Biochemist: The target is a bacterial glycosyltransferase 2-like domain-containing protein.

Target sequence: MNNFELATIIVNNYNYGRFLPEAIDSALNQTYRNTEVIVVDDGSTDGSPEIIASYGDRIVPVLKQNGGQNSALNAGFSPSRGDVILFLDSDDVLLPTAVEAALEAFAEPDVVKVLTCHLVMRTLAGS

Starting minibinder: MRITLRIDEDGNYIVRIEDERGVRREFFVAGNRRFALVLPGGYLLVFWEDPDSSDREIRARIVPQ

Predicted starting complex, target first:
């Protein structure tokens, strides 16, 4: 497994400051080391901007006016430099191997091809 | 959970995620990179457009983290 590819992790946040440090820390602590972490704040009114600032140059902050999740994800995508883009909600966390697992999945030669992606996956959430 | 992926006429990926609770996420991304989305249960949805394919094939997988 090569460390030549840059992986961008985009953390999107709106008023989840109580969960945000855990999400950011999970992105910073990946086993795959060639990463950048972009944290998008979608106009939070809690302590989120101060939390983001406390990370200094370990992350790339993107502070914007509230425009909803799609606006926040695209705001993080615009400055991203990675060959691989991973999206993380601020109320969730990554396992330490998440980026490594994604890179391995991209490298597999037997990946199913889909010309038009109307994949209806079976229900994963529920009972 | 239902996950649908499509490419619009401008080449942007449109990702739609819907679960049994009715929570829906829908967003646009540029279709020139490789992507991963975090799914419930410790999984990732990984997807990309095959850059070497003349047929604009989308490759997608669900993998554990």
């Amino acid at each position: 497994m090569n460390n030549f590819e840059l992986a961008t992790i985009i953390v999107n946040n709106y008023n989840y400051g109580r969960f945000l440090p855990e999400a950011i820390d999970s992105a910073l602590n990946q086993t795959y080391r060639n990463t950048e972490v972009i944290v998008v704040d979608d106009g939070s009114t809690d302590g989120s901007p101060e939390i983001i600032a406390s990370y200094g140059d370990r992350i790339v902050p993107v502070l914007k006016q509230n425009g909803g999740q799609n606006s926040a994800l695209n705001a993080g995508f615009s400055p991203s430099r990675g060959d691989v883009i991973l999206f993380l909600d601020s109320d969730d966390v990554l396992l330490p191997t998440a980026v490594e697992a994604a890179l391995e999945a991209f490298a597999e030669p037997d990946v199913v091809k889909v010309l038009t992606c109307h994949l209806v996956m079976r229900t994963l959430a529920g009972s | 959970m239902r996950i649908t992926l499509r490419i619009d006429e401008d080449g942007n990926y449109i990702v739609r995620i819907e679960d049994e609770r009715g929570v829906r996420r829908e967003f646009f991304v540029a279709g020139n990179r490789r992507f991963a989305l975090v799914l419930p249960g410790g999984y990732l949805l990984v997807f990309w457009e095959d850059p070497d394919s003349s047929d604009r094939e989308i490759r997608a997988r669900i993998v554990p983290q």

Structural biologist: All the structures and binding outcomes we discuss are computed, not measured.

Biochemist: What happens with the binder mutations R6->E and W48->Q?

Structural biologist: In the starting design, our reference, R6 has no consistent target contact, while W48 rests against target F106 and V111. Predicted binding is weaker, and the variant cannot be placed reliably. Losing aromatic packing may matter, but the two mutations aren't separated.

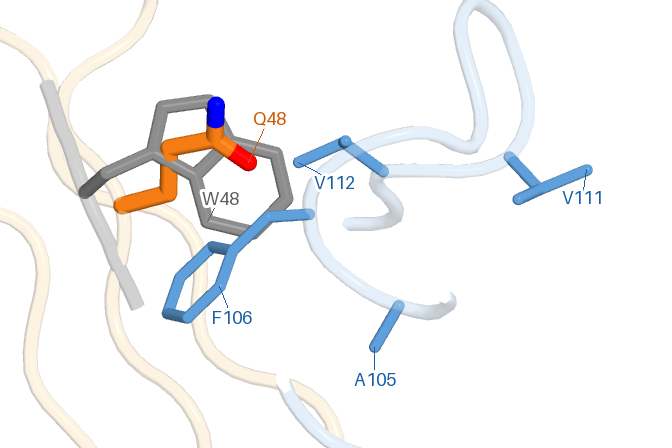
W48->Q near target F106 and V111, with the old side chain gray, the new one orange and target residues blue. Only one of the repeated predictions is pictured each time, with dashes for its possible hydrogen bonds; only those that persist from model to model count as bonds in the text.

Biochemist: And R6->L with A60->R?

Structural biologist: R6 lacks a steady partner, and A60 grazes target V111, V112 and L119. This variant is inferior by the score. L6 meets target V120 and R122, and R60 meets V114, but binder E57 stops packing against target K113. Arginine's charge may suit those nonpolar surroundings poorly.

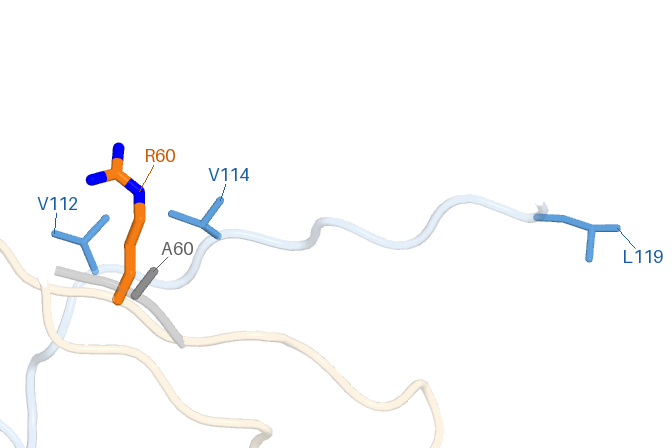
A60->R beside target V112, V114 and L119.

Biochemist: What about R34->F and E57->F?

Structural biologist: Both original residues form salt bridges, R34 with target E5 and E57 with target K113. The predicted effect is negative. The phenylalanines preserve the packing, and position 34 keeps its backbone hydrogen bonds, so the missing salt bridges are a plausible cause.

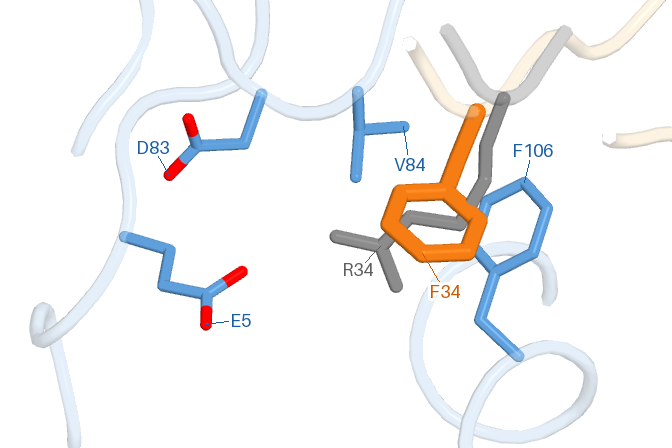
R34->F with target E5, D83, V84 and F106.

Biochemist: What does A36->N do alone?

Structural biologist: A36 pairs its backbone with target I85 and F87 and sits against L86. There is a large predicted loss, with no dependable pose. This strand pairing probably leaves little room for a bigger, polar side chain.

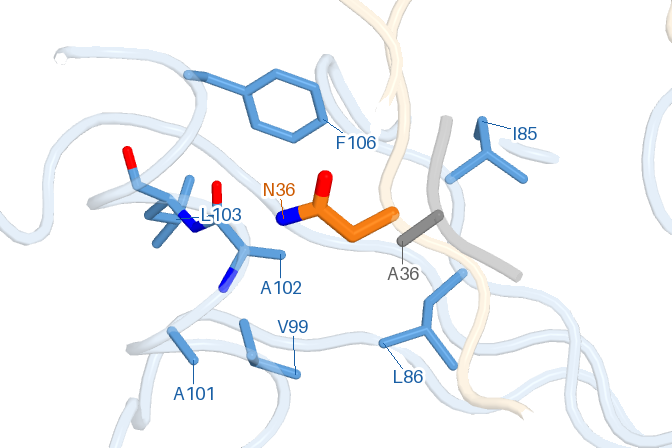
A36->N overlaid on the reference pose, near target I85, L86 and A102.

Biochemist: And A36->D?

Structural biologist: It replaces the same alanine against target L86. Predicted binding is again far weaker, and the placement uncertain. Since neutral asparagine also fares badly, size or buried polarity seems a better explanation than charge alone.

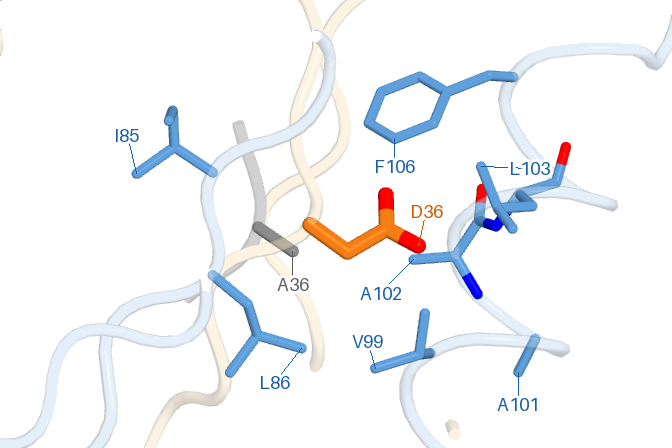
A36->D overlaid on the reference pose, near target L86, A102 and F106.

Biochemist: How do R2->E and Q65->L fare?

Structural biologist: R2 has no stable contact; Q65 hydrogen-bonds to target L95 and T97 and touches A98. Predicted binding is essentially unchanged, so the reference stays. E2 skims target H118 through V120, while L65 keeps only A98, which binder L44 no longer touches. The terminal hydrogen bonds appear dispensable, unless E2 compensates.

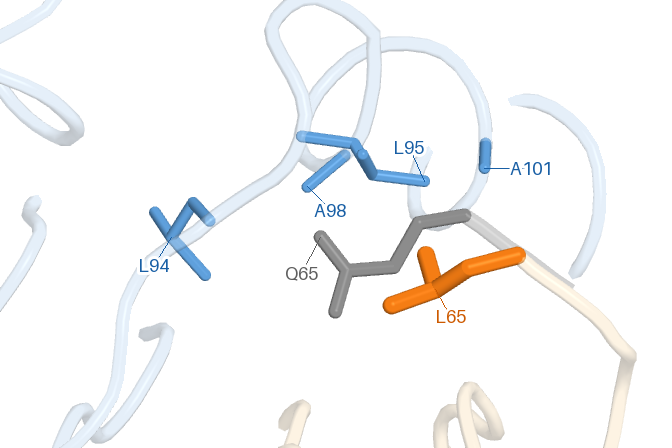
Q65->L near target L95 and A98.

Biochemist: What about L44->Y with R56->Y?

Structural biologist: L44 lies against target A98 and A102, and R56 brushes target L115. The variant is expected to be a much weaker binder. No trustworthy pose emerges; tyrosine may be too bulky against that target helix, though either mutation could be responsible.

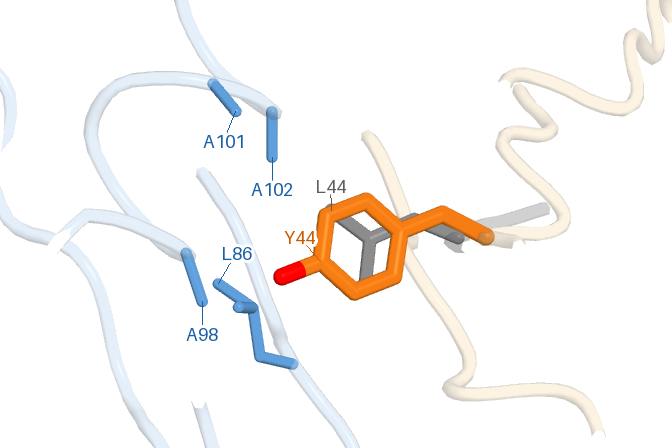
L44->Y beside target L86, A98 and A102.

Biochemist: And A60->Q by itself?

Structural biologist: Alanine only just reaches target V111, V112 and L119. The predicted effect is neutral, and the mutation isn't kept. Glutamine finds no lasting contact, so presumably little is gained or lost.

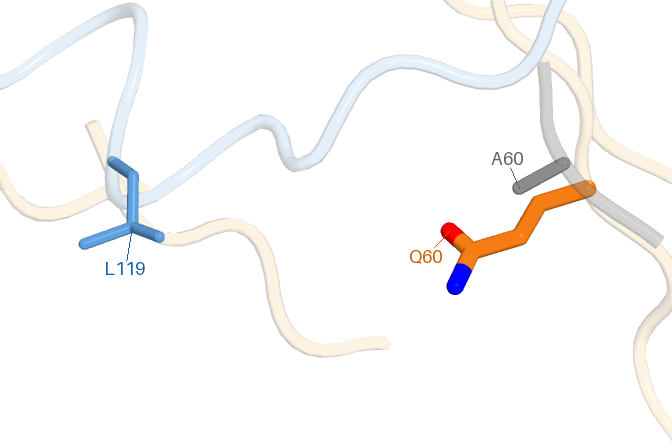
A60->Q near target L119.

Biochemist: What comes of R24->K and A60->L?

Structural biologist: R24 has no regular partner, and A60 has those same marginal contacts. Predicted binding is stronger, making this the reference. K24 remains unengaged, but L60 packs against target V112 and C117 and pairs its backbone with V112. Binder R61 also gains packing against target A105. Leucine probably fills a hydrophobic gap.

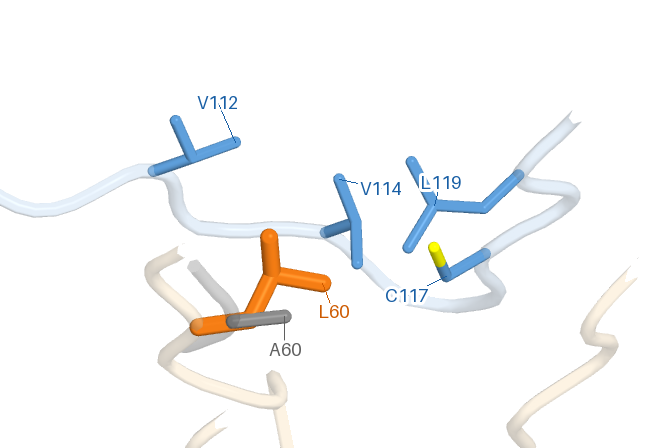
A60->L among target V112, V114, C117 and L119.

Biochemist: How about E26->F with V29->I?

Structural biologist: E26 now lightly touches target N70, and V29 skims target N74 and F87. This is a predicted gain, and both mutations carry forward. F26 lies against target N70 and L73, while I29 brushes F77.

Their neighbors rearrange too. Binder K24 takes over R25's salt bridge to target D89, and binder F28 meets target F87. Binder F27 leaves target L73 and F87 but gains a backbone hydrogen bond to N74. Aromatic coverage of this helix may help, though neither mutation is isolated.

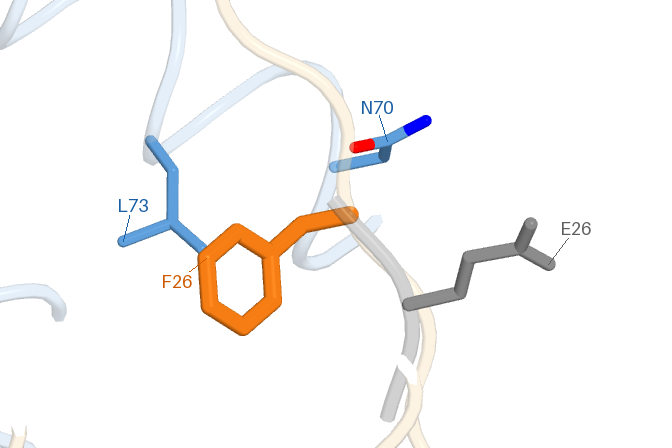
E26->F beside target N70 and L73.

Biochemist: And M1->F with R21->E?

Structural biologist: M1 packs and pairs its backbone with target M121; R21 has no persistent contact. The predicted effect is negative. F1 merely grazes target M121 and R122, and E21 finds no partner, suggesting that the end of the binder's first strand loosens.

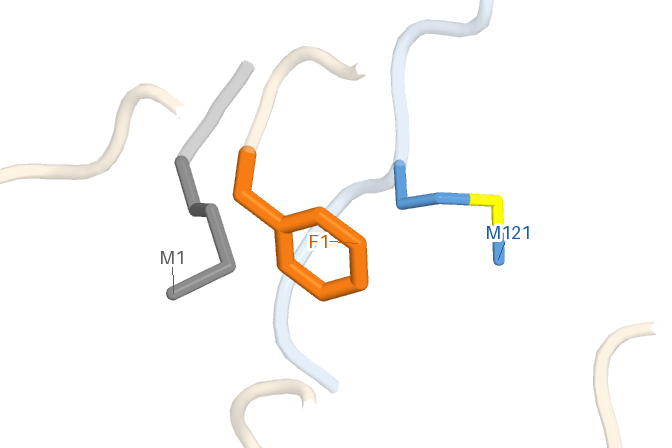
M1->F near target M121.

Biochemist: What does F27->R do?

Structural biologist: F27 touches target N70, and its backbone hydrogen-bonds to N70 and N74. The variant is superior by the score and becomes the reference. Arginine keeps both bonds without the packing, and binder I3 gains contact with target L119. The ring seems unnecessary, but these contacts don't clearly explain the improvement.

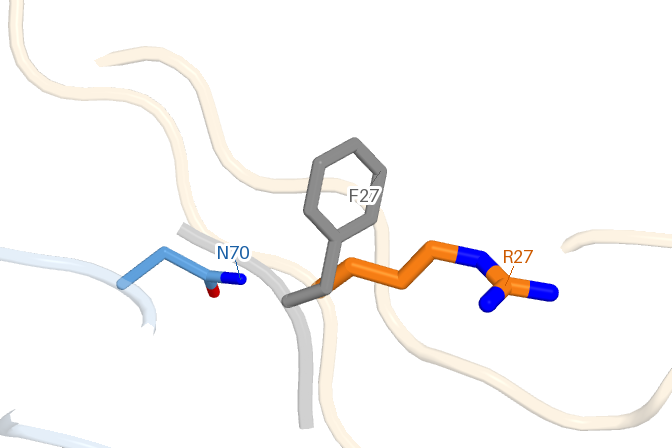
F27->R beside target N70.

Biochemist: What about R33->M and P40->L?

Structural biologist: R33 lies across target F77 and I85 and hydrogen-bonds to S80; P40 hardly reaches target M121. Predicted binding is far weaker, with no reliable placement. Methionine cannot reproduce arginine's hydrogen bonds, though replacing proline might also alter the binder's shape.

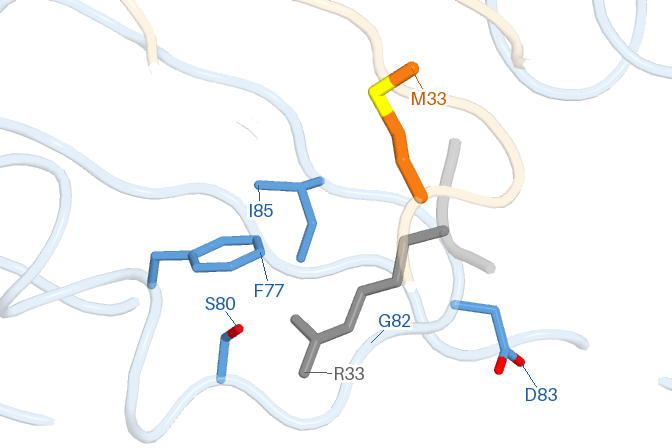
R33->M overlaid on the reference pose, near target F77, S80 and I85.

Biochemist: And R33->L with R61->F?

Structural biologist: R33 has those same partners. R61 packs against target A105, E108 and V111 and hydrogen-bonds to the D110 backbone. The predicted loss is large, and the pose unresolved. Each arginine combines packing with hydrogen bonding, a dual role that nonpolar replacements probably cannot fill.

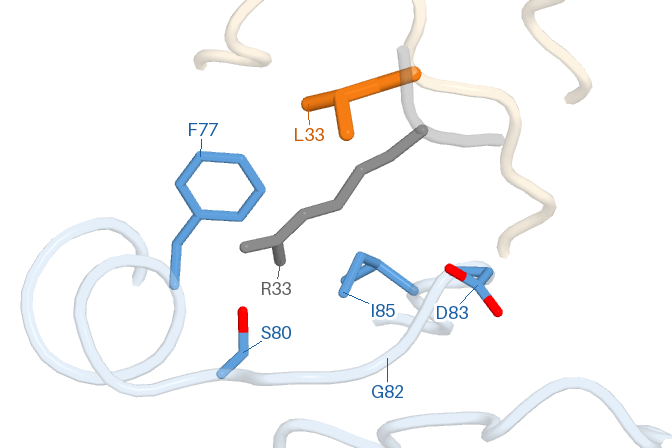
R33->L overlaid on the reference pose, near target F77, S80 and I85.

Biochemist: What happens with L60->A?

Structural biologist: L60 contacts target V112 and C117. Restoring alanine is inferior by the score. It only brushes target V112 and L119, the backbone pairing disappears, and binder R21, K24 and F26 lose contacts too. This single mutation supports leucine's own contribution, probably through packing that steadies the strand.

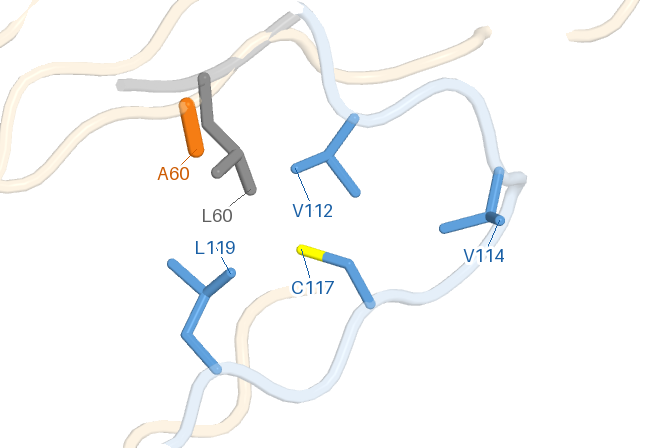
L60->A among target V112, V114, C117 and L119.

Biochemist: How do L39->Y and R61->E fare?

Structural biologist: L39 rests on target L119 and M121, while R61 engages target A105, E108, D110 and V111. This is expected to be a far weaker binder. Y39 has no steady contact, E61 keeps only V111, and binder M1, I3 and L5 lose their backbone pairing. Tyrosine might displace that strand, and target E108 and D110 might repel glutamate.

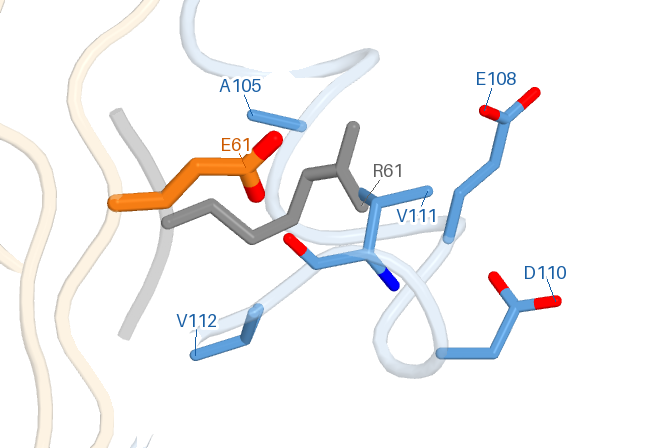
R61->E near target A105, E108, D110 and V111.

Biochemist: And L5->A with R25->Y?

Structural biologist: L5 packs and pairs its backbone with target C117; R25 grazes target N70. Predicted binding is weaker. A5 keeps the pairing but loses the packing, while Y25 still only grazes N70, so the shortened side chain is the likelier cause.

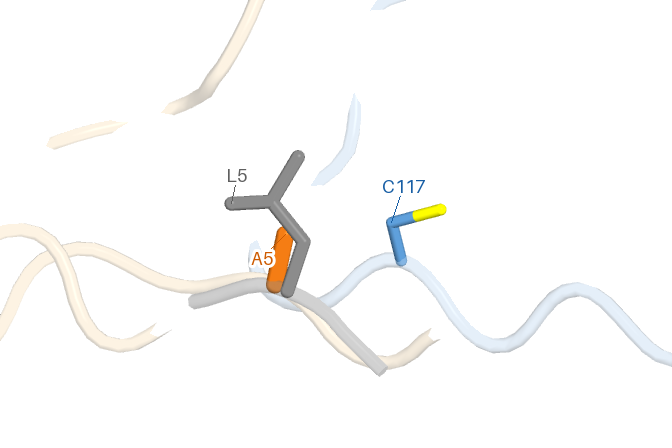
L5->A beside target C117.

Biochemist: Which design is best overall?

Structural biologist: The one carrying R24->K, E26->F, F27->R, V29->I and A60->L. Its predicted binding is far stronger than the starting design's, and its interface is modelled with confidence.

Final sequence: MRITLRIDEDGNYIVRIEDERGVKRFRFIAGNRRFALVLPGGYLLVFWEDPDSSDREIRLRIVPQ

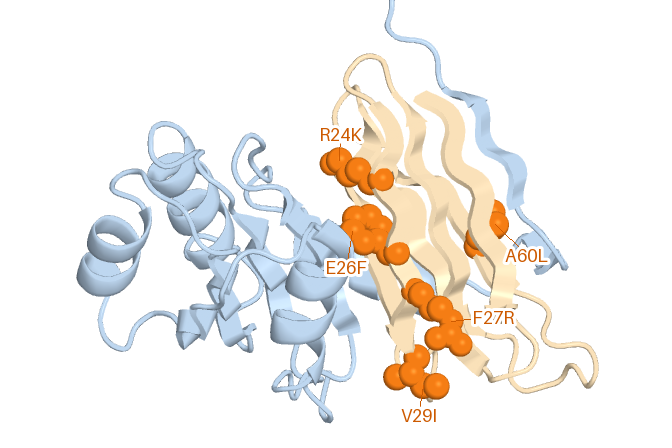
The final complex, with the target pale blue, the binder pale orange and side chains that differ from the start as orange spheres.

Biochemist: So what does this target want from a binder?

Structural biologist: The predictions favor backbone pairing supported by fitted hydrophobic side chains. Binder R34 and A36 pair with target D83, I85 and F87; binder I58 and L60 with target V114 and V112; and binder M1, I3 and L5 with target M121, L119 and C117.

The clearest preferences on the binder are small alanine at 36, leucine at 60 and arginine over phenylalanine at 27. Paired mutations suggest, less firmly, aromatics at 26 and 48, methionine at 1, and leucines at 5, 39 and 44. They also favor arginines at 33 and 61, which both pack and hydrogen-bond, and charged partners for target E5 and K113.

The predictions argue against larger polar residues at binder position 36 and, more tentatively, against tyrosine at 39 or 44, arginine at 60, an acid at 61, and trading hydrogen-bonding arginines for purely hydrophobic residues.